Our target is Rpo11 from a Candidatus Aenigmatarchaeota archaeon, a subunit of the archaeal enzyme that copies DNA into RNA. The stretch we use is this: MNVKVLEDKKEKLLLEFEDETETITNLLATQIWNEKGEAAAVRDHPFIENPKLVVIGRNPKRLLTKASTALEEQCDEFKEKFRRALEK

The binder is a nanobody, a single antibody domain that grips mainly with three loops, CDR1 to CDR3. It begins as: QVQLVETGGGSVQAGDSLTLSCAASERTDRLLYSGWYRQVPGKEREPVAALNTGDGTLNYADSVEGRFTISRDNAKNTMYLRMSSLKPEDTAVYYCAAIWQLGPLDFYRYWGQGTQVTVSS

Co-folded model of the target and the binder:
């Protein structure tokens, strides 16, 4: 996965994700909504254009960081629950 | 410039239903995201419902899930929030928001002016 910053402004962040599907951008957009932010996932031509994520608001980098941390925590929770399930 | 206008607010009794409308001055078949937010005076705006048009994903706040439904009608350039089984806790000013792609790198968020919903016990 390669992330390109297409725009970095005070209240707007636009990212392009290389070697990824729209799964990552949809997950991030959903999680940013959970963090009370506004984001949209974009992929007009899935076999030609890379997926993009636009984050709009007062501090879009902070929103994206919080969303990423929350997804990491969900992954950690799954690993622990999976480990416990195998012990039974 | 896109303008969003909310209508459909009002005063109702607990258990009633209301449908809020958000009319857009631009084609809604090109919007990327639409959402509804609400605000009680003295508190921060909170998300209520959202539609991600990229994959059709719907999101609802836990407090409204199963009672509220977000939708849109592209022929009328209008987004909707159908609210059922209303509670006094749903009393707030409701705002619609949307993100449009107006050019290859031009993504803009717009807000409506808000509409008051008041639910009496």

Residues are numbered sequentially along each chain. Every structure and binding effect here is computed, not measured, so whether any of these designs really binds is unknown.

Look first at how the starting design sits. In CDR3, Leu105 and Phe107 lie against the target's Leu14, and both use their backbones to hydrogen-bond the target's Lys12. Phe107 also reaches the target's Val42 and Val54. Binder Arg109 forms a salt bridge with target Glu38, and binder Ile99 touches Glu38 and Ile56. Elsewhere, binder Tyr33, Pro47, Ala50 and Asn59 gather around the target's Trp33. Binder Leu32 covers target Ala40 and Val42, while binder Asp55 hydrogen-bonds target Asn26. Each step below is compared with the current lead, the best design so far.

Step 1 pairs two swaps, Leu58 to Met in CDR2 and Phe107 to Tyr in CDR3. Leu58 has no steady contact with the target; Phe107 sits among target Lys12, Leu14, Val42 and Val54. The likely effect of the pair is that predicted binding gets weaker, so the starting design stays in the lead. The model cannot place either new side chain reliably, so the contacts don't explain the loss.

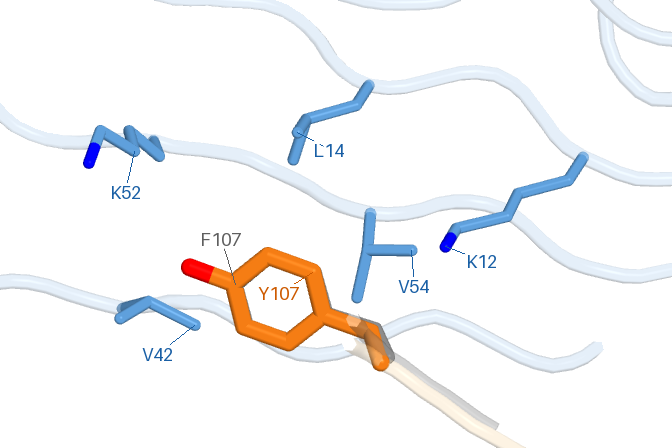
Phe107 to Tyr near target Lys12, Leu14, Val42, Lys52 and Val54, with the old side chain in gray, the new one in orange and the target's residues in blue. The close-ups each come from a single predicted structure, whose polar contacts are dashed; the text counts only contacts that most of the models share.

Step 2 is a single swap in CDR2, Asn52 to Gln. Asn52 only grazes target Asn26, Ala29 and Ala41. Think of Gln52 as a predicted upgrade to binding; it becomes part of the current lead. Its side chain now hydrogen-bonds the backbone of target Ala39. Gln carries the same amide on a longer chain, and that extra reach probably helps.

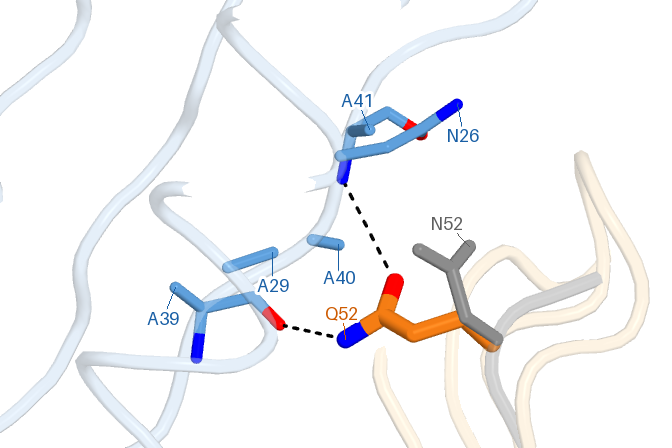
Asn52 to Gln beside target Asn26, Ala29, Ala39, Ala40 and Ala41.

Step 3 takes Leu32 in CDR1 to Asp. Leu32 rests on target Ala40. Flag this one as a possible affinity loss, and a large one; Leu32 stays. Asp32 has no reliable predicted placement. A likely reason is that a charged group suits this nonpolar patch poorly.

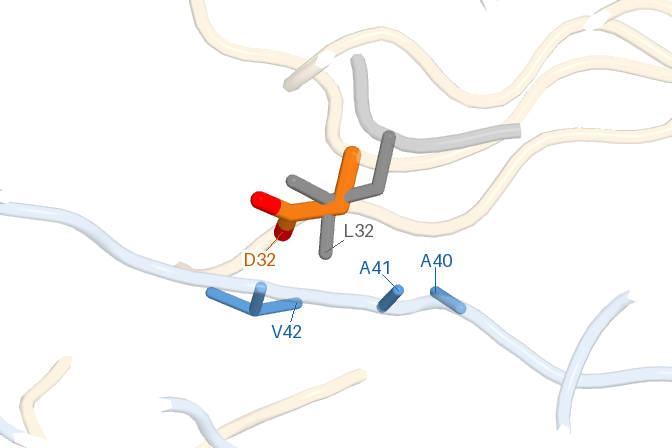
Leu32 to Asp near target Ala40, Ala41 and Val42.

Step 4 makes two CDR2 swaps, Ala50 to Ile and Asn59 to Ile. Both old residues touch target Trp33. Predicted affinity afterward stands below that of the current lead, which is kept. Both isoleucines still touch Trp33, and Ile59 adds Thr30, but Gln52 loses its bond to the Ala39 backbone. Added bulk may disturb the neighboring contacts, though the pair doesn't show which swap matters.

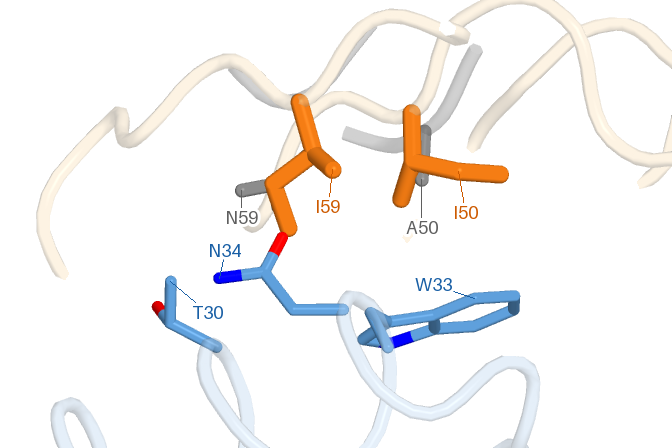
Asn59 to Ile and Ala50 to Ile around target Thr30, Trp33 and Asn34.

Step 5 tries Phe107 to Tyr by itself. Phe107 touches target Leu14, Val42 and Val54, and its backbone bonds Lys12. The swap is predicted to render the binder about as potent as the current lead, so Phe107 remains. Tyr107 reproduces every one of those contacts, plausibly because it keeps the aromatic ring. That casts some suspicion on Leu58 to Met in step 1, although the background then had Asn52.

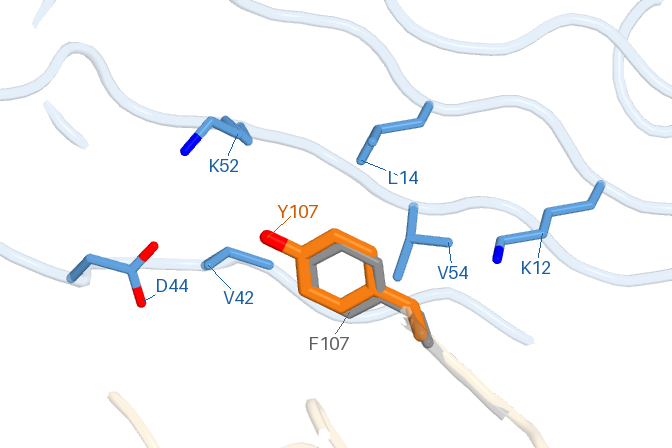
Phe107 to Tyr near target Lys12, Leu14, Val42, Asp44, Lys52 and Val54.

Step 6 combines Asn59 to Lys, Leu105 to Ile and Phe107 to Trp. The old residues touch, in turn, target Trp33, target Leu14, and the Leu14, Val42 and Val54 group. In simulations of the complex, the triple variant is predicted to bind far less favorably than the current lead, which stands. None of the three new side chains is placed with confidence. Trp107 may simply be too large for the space Phe107 fills, but the swaps aren't separated.

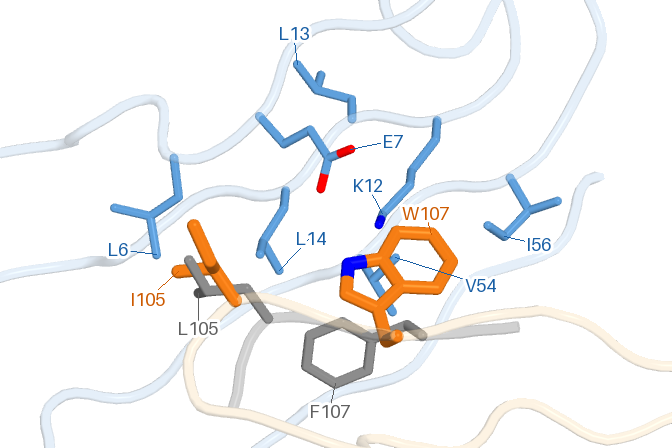
Phe107 to Trp and Leu105 to Ile near target Leu6, Glu7, Lys12, Leu13, Leu14, Val54 and Ile56.

Step 7 returns Gln52 to Asn and takes Tyr108 in CDR3 to Phe. Gln52 bonds the backbone of target Ala39; Tyr108 just grazes target Ile56. The likely effect is that predicted binding gets weaker, and the lead is unchanged. Asn52 loses the bond and only brushes Ala29, while Phe108 touches what Tyr108 did. The shorter amide probably falls short again, in keeping with step 2.

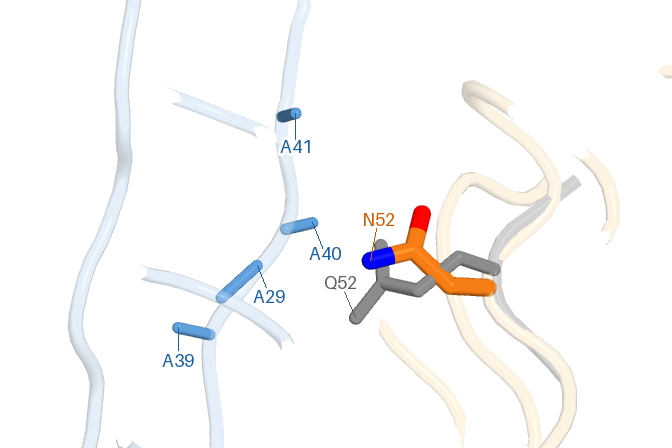
Gln52 to Asn beside target Ala29, Ala39, Ala40 and Ala41.

Step 8 joins Thr53 to Val in CDR2 with Pro104 to Tyr in CDR3. Neither old residue holds a steady contact with the target. Think of the pair as a predicted upgrade to binding; both swaps carry forward. Tyr104 hydrogen-bonds target Glu49, while Val53 still touches nothing steadily. Elsewhere, binder Arg30 gains a salt bridge with target Asp44. The new polar contact may help, but the pair shares the credit.

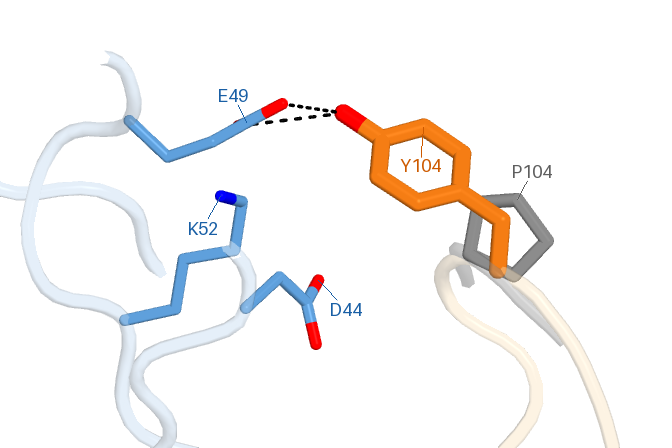
Pro104 to Tyr near target Asp44, Glu49 and Lys52.

Step 9 sets Thr57 to Ile in CDR2 and Trp100 to Tyr in CDR3. Thr57 grazes target Thr30; Trp100 has no steady contact. Flag the pair as a possible affinity gain; both are kept. Ile57 lightly touches Asn26 as well as Thr30, and Tyr100 still touches nothing steadily. Binder Glu44 also gains a salt bridge with target Lys36. Ile57's larger nonpolar surface may contribute, but neither swap is tested alone.

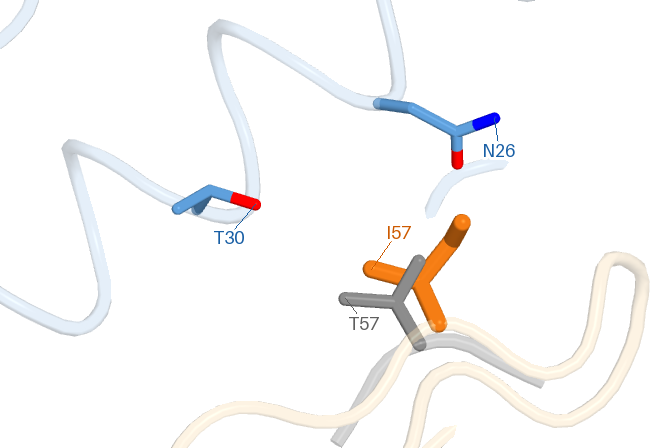
Thr57 to Ile beside target Asn26 and Thr30.

Step 10 changes three CDR3 residues: Leu105 to Gly, Phe107 to Leu and Arg109 to Lys. Leu105 covers target Leu6, Leu14 and Lys52; Phe107 fills its usual site; Arg109 pairs with target Glu38. Predicted affinity stands far below that of the current lead, which is retained. Gly105 loses its contacts, and Leu107 keeps Val54 and the backbone bond to Lys12, while Lys109 preserves the salt bridge. Lost nonpolar surface at 105 and 107 is the likelier problem.

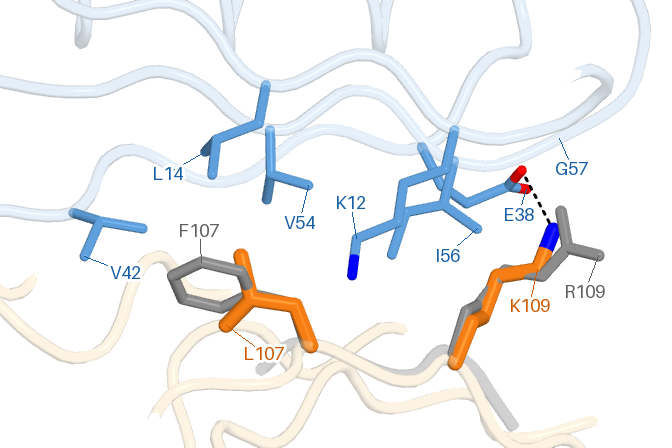
Phe107 to Leu and Arg109 to Lys near target Lys12, Leu14, Glu38, Val42, Val54, Ile56 and Gly57.

Step 11 puts together Tyr33 to Glu, Ala50 to Thr and Tyr104 to Trp. Tyr33 touches target Glu38, Ala50 touches target Trp33, and Tyr104 grazes target Asp44, Glu49 and Lys52. The trio is predicted to render the binder far less potent than the current lead, so none is adopted. No new side chain has a trustworthy position. Glu33 would bring negative charge toward Glu38, a plausible part of the trouble.

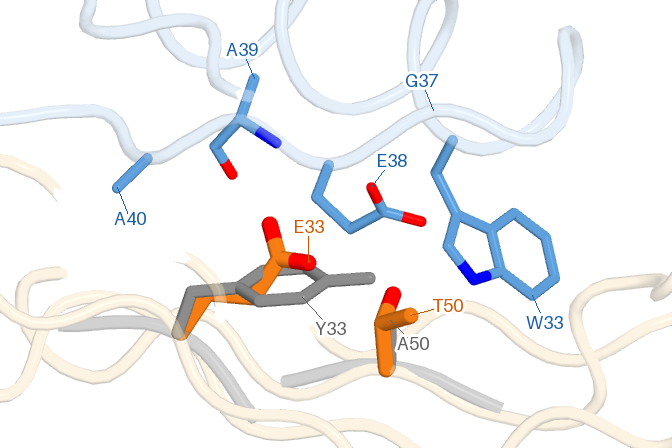
Tyr33 to Glu and Ala50 to Thr, with the variant laid onto the earlier design's pose, near target Trp33, Gly37, Glu38, Ala39 and Ala40.

Step 12 brings Asp29 to Leu in CDR1, Asp55 to Ser in CDR2 and Arg109 to Leu in CDR3. Asp29 has no steady contact. Asp55 bonds target Asn26 but lies close to the target's like-charged Glu22; Arg109 has its salt bridge with target Glu38 and touches Ile56. In simulations, the triple variant is predicted to bind more favorably than the current lead, and all three swaps carry forward. Ser55 only grazes Asn26, and Leu109 still touches Glu38 and Ile56 without the salt bridge. Easing the repulsion at Glu22 may help, but no swap can be credited alone.

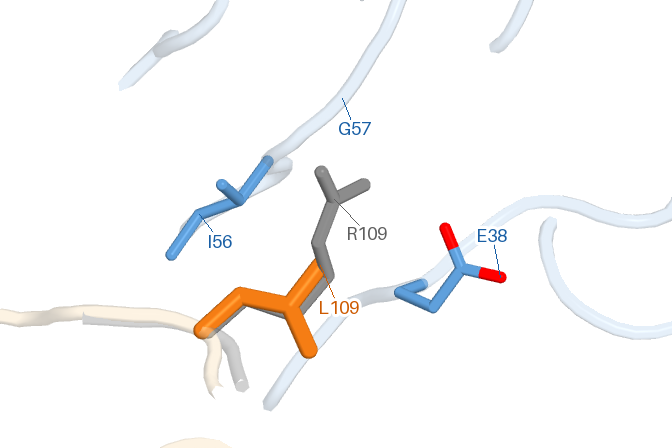
Arg109 to Leu near target Glu38, Ile56 and Gly57.

Step 13 turns two CDR3 residues, Ile99 and Tyr104, into Asn. Ile99 touches target Glu38, Ala39, Ala40 and Ile56; Tyr104 bonds target Glu49. The likely effect is that predicted binding gets much weaker, and the lead holds. Neither Asn is placed reliably. Polar Asn99 is probably a poor match for the largely nonpolar surface Ile99 covers, though Tyr104 changes too.

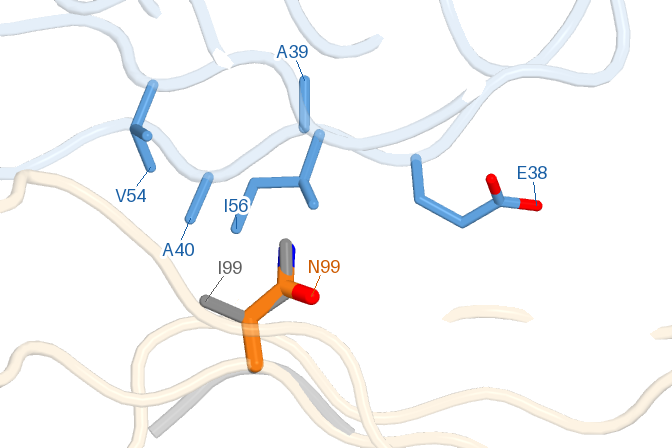
Ile99 to Asn, with the variant laid onto the earlier design's pose, near target Glu38, Ala39, Ala40, Val54 and Ile56.

Step 14 tests Tyr33 to Arg with Tyr104 to Ala. Tyr33 touches target Trp33 and Glu38; Tyr104 bonds target Glu49. Think of the pair as a predicted downgrade to binding; both tyrosines stay. Arg33 bonds the backbone of target Ala39 and rests on Ala40, but leaves Trp33, and Ala104 has no steady contact. Losing an aromatic partner for Trp33 and the bond to Glu49 may both cost something.

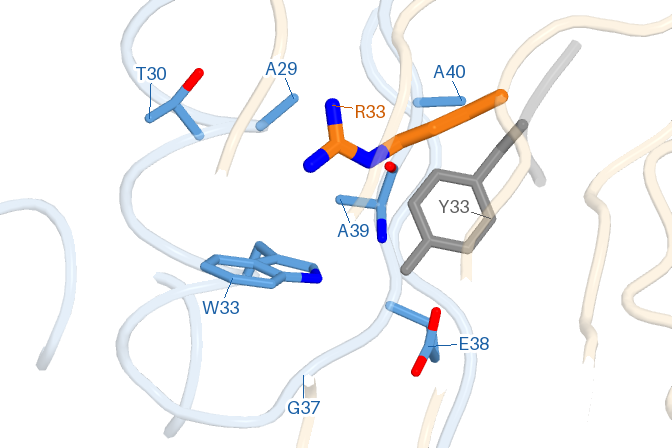
Tyr33 to Arg near target Ala29, Thr30, Trp33, Gly37, Glu38, Ala39 and Ala40.

Step 15 pairs Ala50 to Met with Ile57 to Lys, both in CDR2. Ala50 touches target Trp33, and Ile57 touches target Asn26. Flag the pair as a possible affinity loss; the lead doesn't change. Met50 reaches both Thr30 and Trp33, whereas Lys57 merely grazes Thr30. More contact at 50 doesn't rescue the design; trading nonpolar Ile57 for a charged residue may hurt.

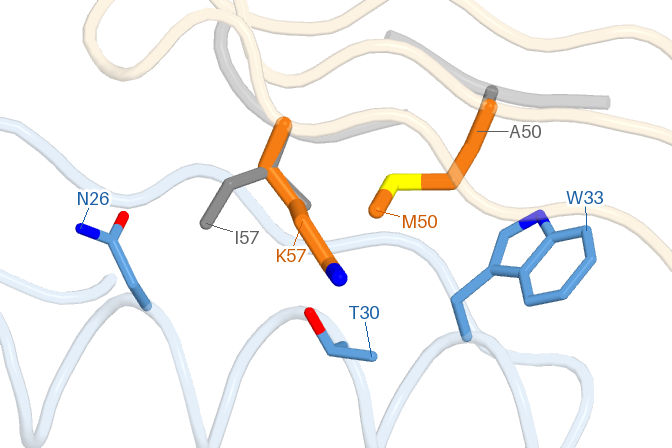
Ala50 to Met and Ile57 to Lys near target Asn26, Thr30 and Trp33.

Step 16 isolates Ala50 to Ile. Ala50 sits against target Trp33. Predicted affinity stands far below that of the current lead, so Ala50 is kept. Ile50 still touches Trp33, but binder Tyr33 loses its contact with that same residue and gains one with Ala39. The larger side chain probably crowds Tyr33's place.

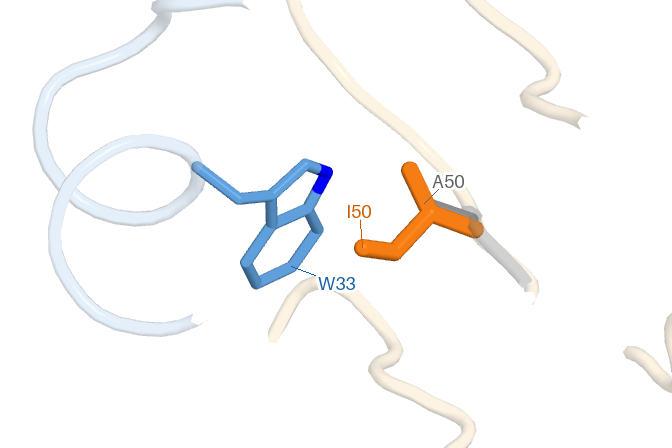
Ala50 to Ile against target Trp33.

Step 17 combines Gln52 to Tyr with Ile99 to Leu. Gln52 bonds the backbones of target Ala39 and Ala41; Ile99 touches target Glu38, Ala39, Ala40 and Ile56. The pair is predicted to render the binder less potent than the current lead, which remains. Tyr52 bonds the Ala29 backbone instead, and Leu99 makes only light contacts. Phe107's backbone bond to Lys12 also disappears. Losing Gln52's amide bonds may matter, but the two swaps aren't separated.

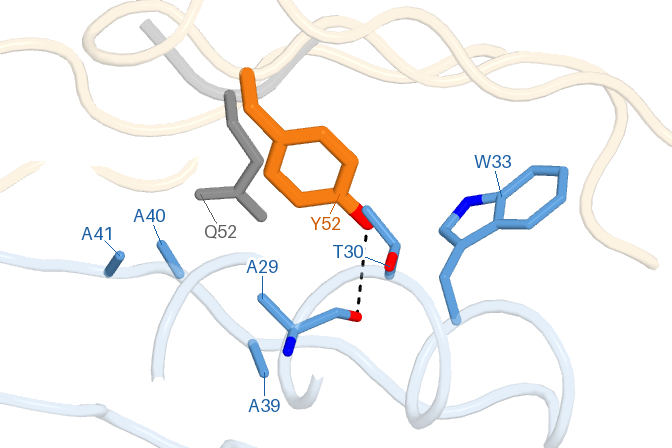
Gln52 to Tyr near target Ala29, Thr30, Trp33, Ala39, Ala40 and Ala41.

Step 18 sets Phe107 to Glu and Leu109 to Asn. Phe107 touches target Leu14, Val42 and Val54; Leu109 touches target Glu38 and Ile56. In simulations, the double variant is predicted to bind far less favorably than the current lead, and neither swap is adopted. Glu107 gains a salt bridge with Lys12 but sits near like-charged Glu7 and loses the nonpolar trio. Asn109 hydrogen-bonds Glu38 and still touches Ile56. A charge in Phe107's nonpolar site is the likelier fault.

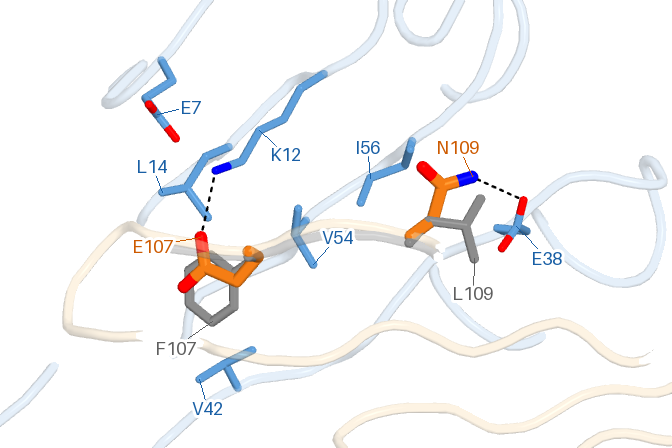
Phe107 to Glu and Leu109 to Asn near target Glu7, Lys12, Leu14, Glu38, Val42, Val54 and Ile56.

The best design overall is therefore the lead set in step 12, predicted to bind far better than the starting nanobody. It carries Leu29, Gln52, Val53, Ser55, Ile57, Tyr100, Tyr104 and Leu109: QVQLVETGGGSVQAGDSLTLSCAASERTLRLLYSGWYRQVPGKEREPVAALQVGSGILNYADSVEGRFTISRDNAKNTMYLRMSSLKPEDTAVYYCAAIYQLGYLDFYLYWGQGTQVTVSS

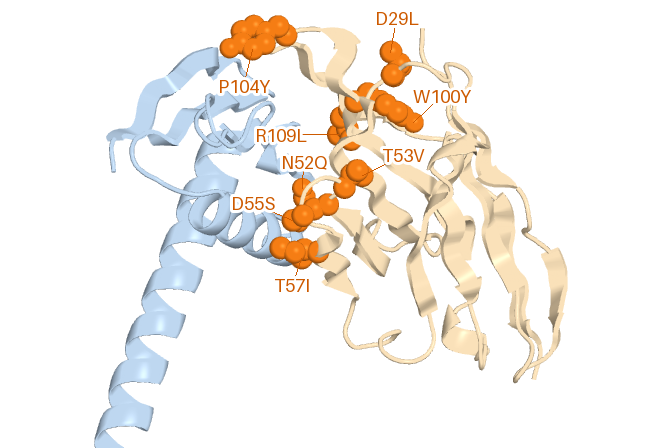
The whole final complex, with the target in pale blue, the binder in pale orange and the side chains that differ from the start as orange spheres.

What does this target want from a binder? The predictions favor a flat aromatic residue at 107, where Phe and Tyr come out about level against target Leu14, Val42 and Val54; Trp, Leu and Glu appear only in much weaker combinations. Beside it, they favor Leu at 105 and Ile at 99, though the alternatives there were never tested alone. Leu32 should stay nonpolar over target Ala40, since Asp alone is predicted to be costly.

Around target Trp33, the predictions favor keeping 50 small: Ile alone is strongly disfavored, and Thr and Met appear only in losing combinations. Tyr at 33 and Asn at 59 look sensible, with less certainty. At 52, Gln has the reach for the target's backbone at Ala39; Asn is predicted to do worse, and Tyr appears only in a losing pair.

Tyr104 with target Glu49, Ile57 near Asn26, and Leu109 against Glu38 and Ile56 all belong to favorable combinations, so treat them as promising rather than proven. Above all, the predictions advise against placing charge in the nonpolar sites, adding bulk beside Trp33, or assuming that a new salt bridge repays lost nonpolar contact.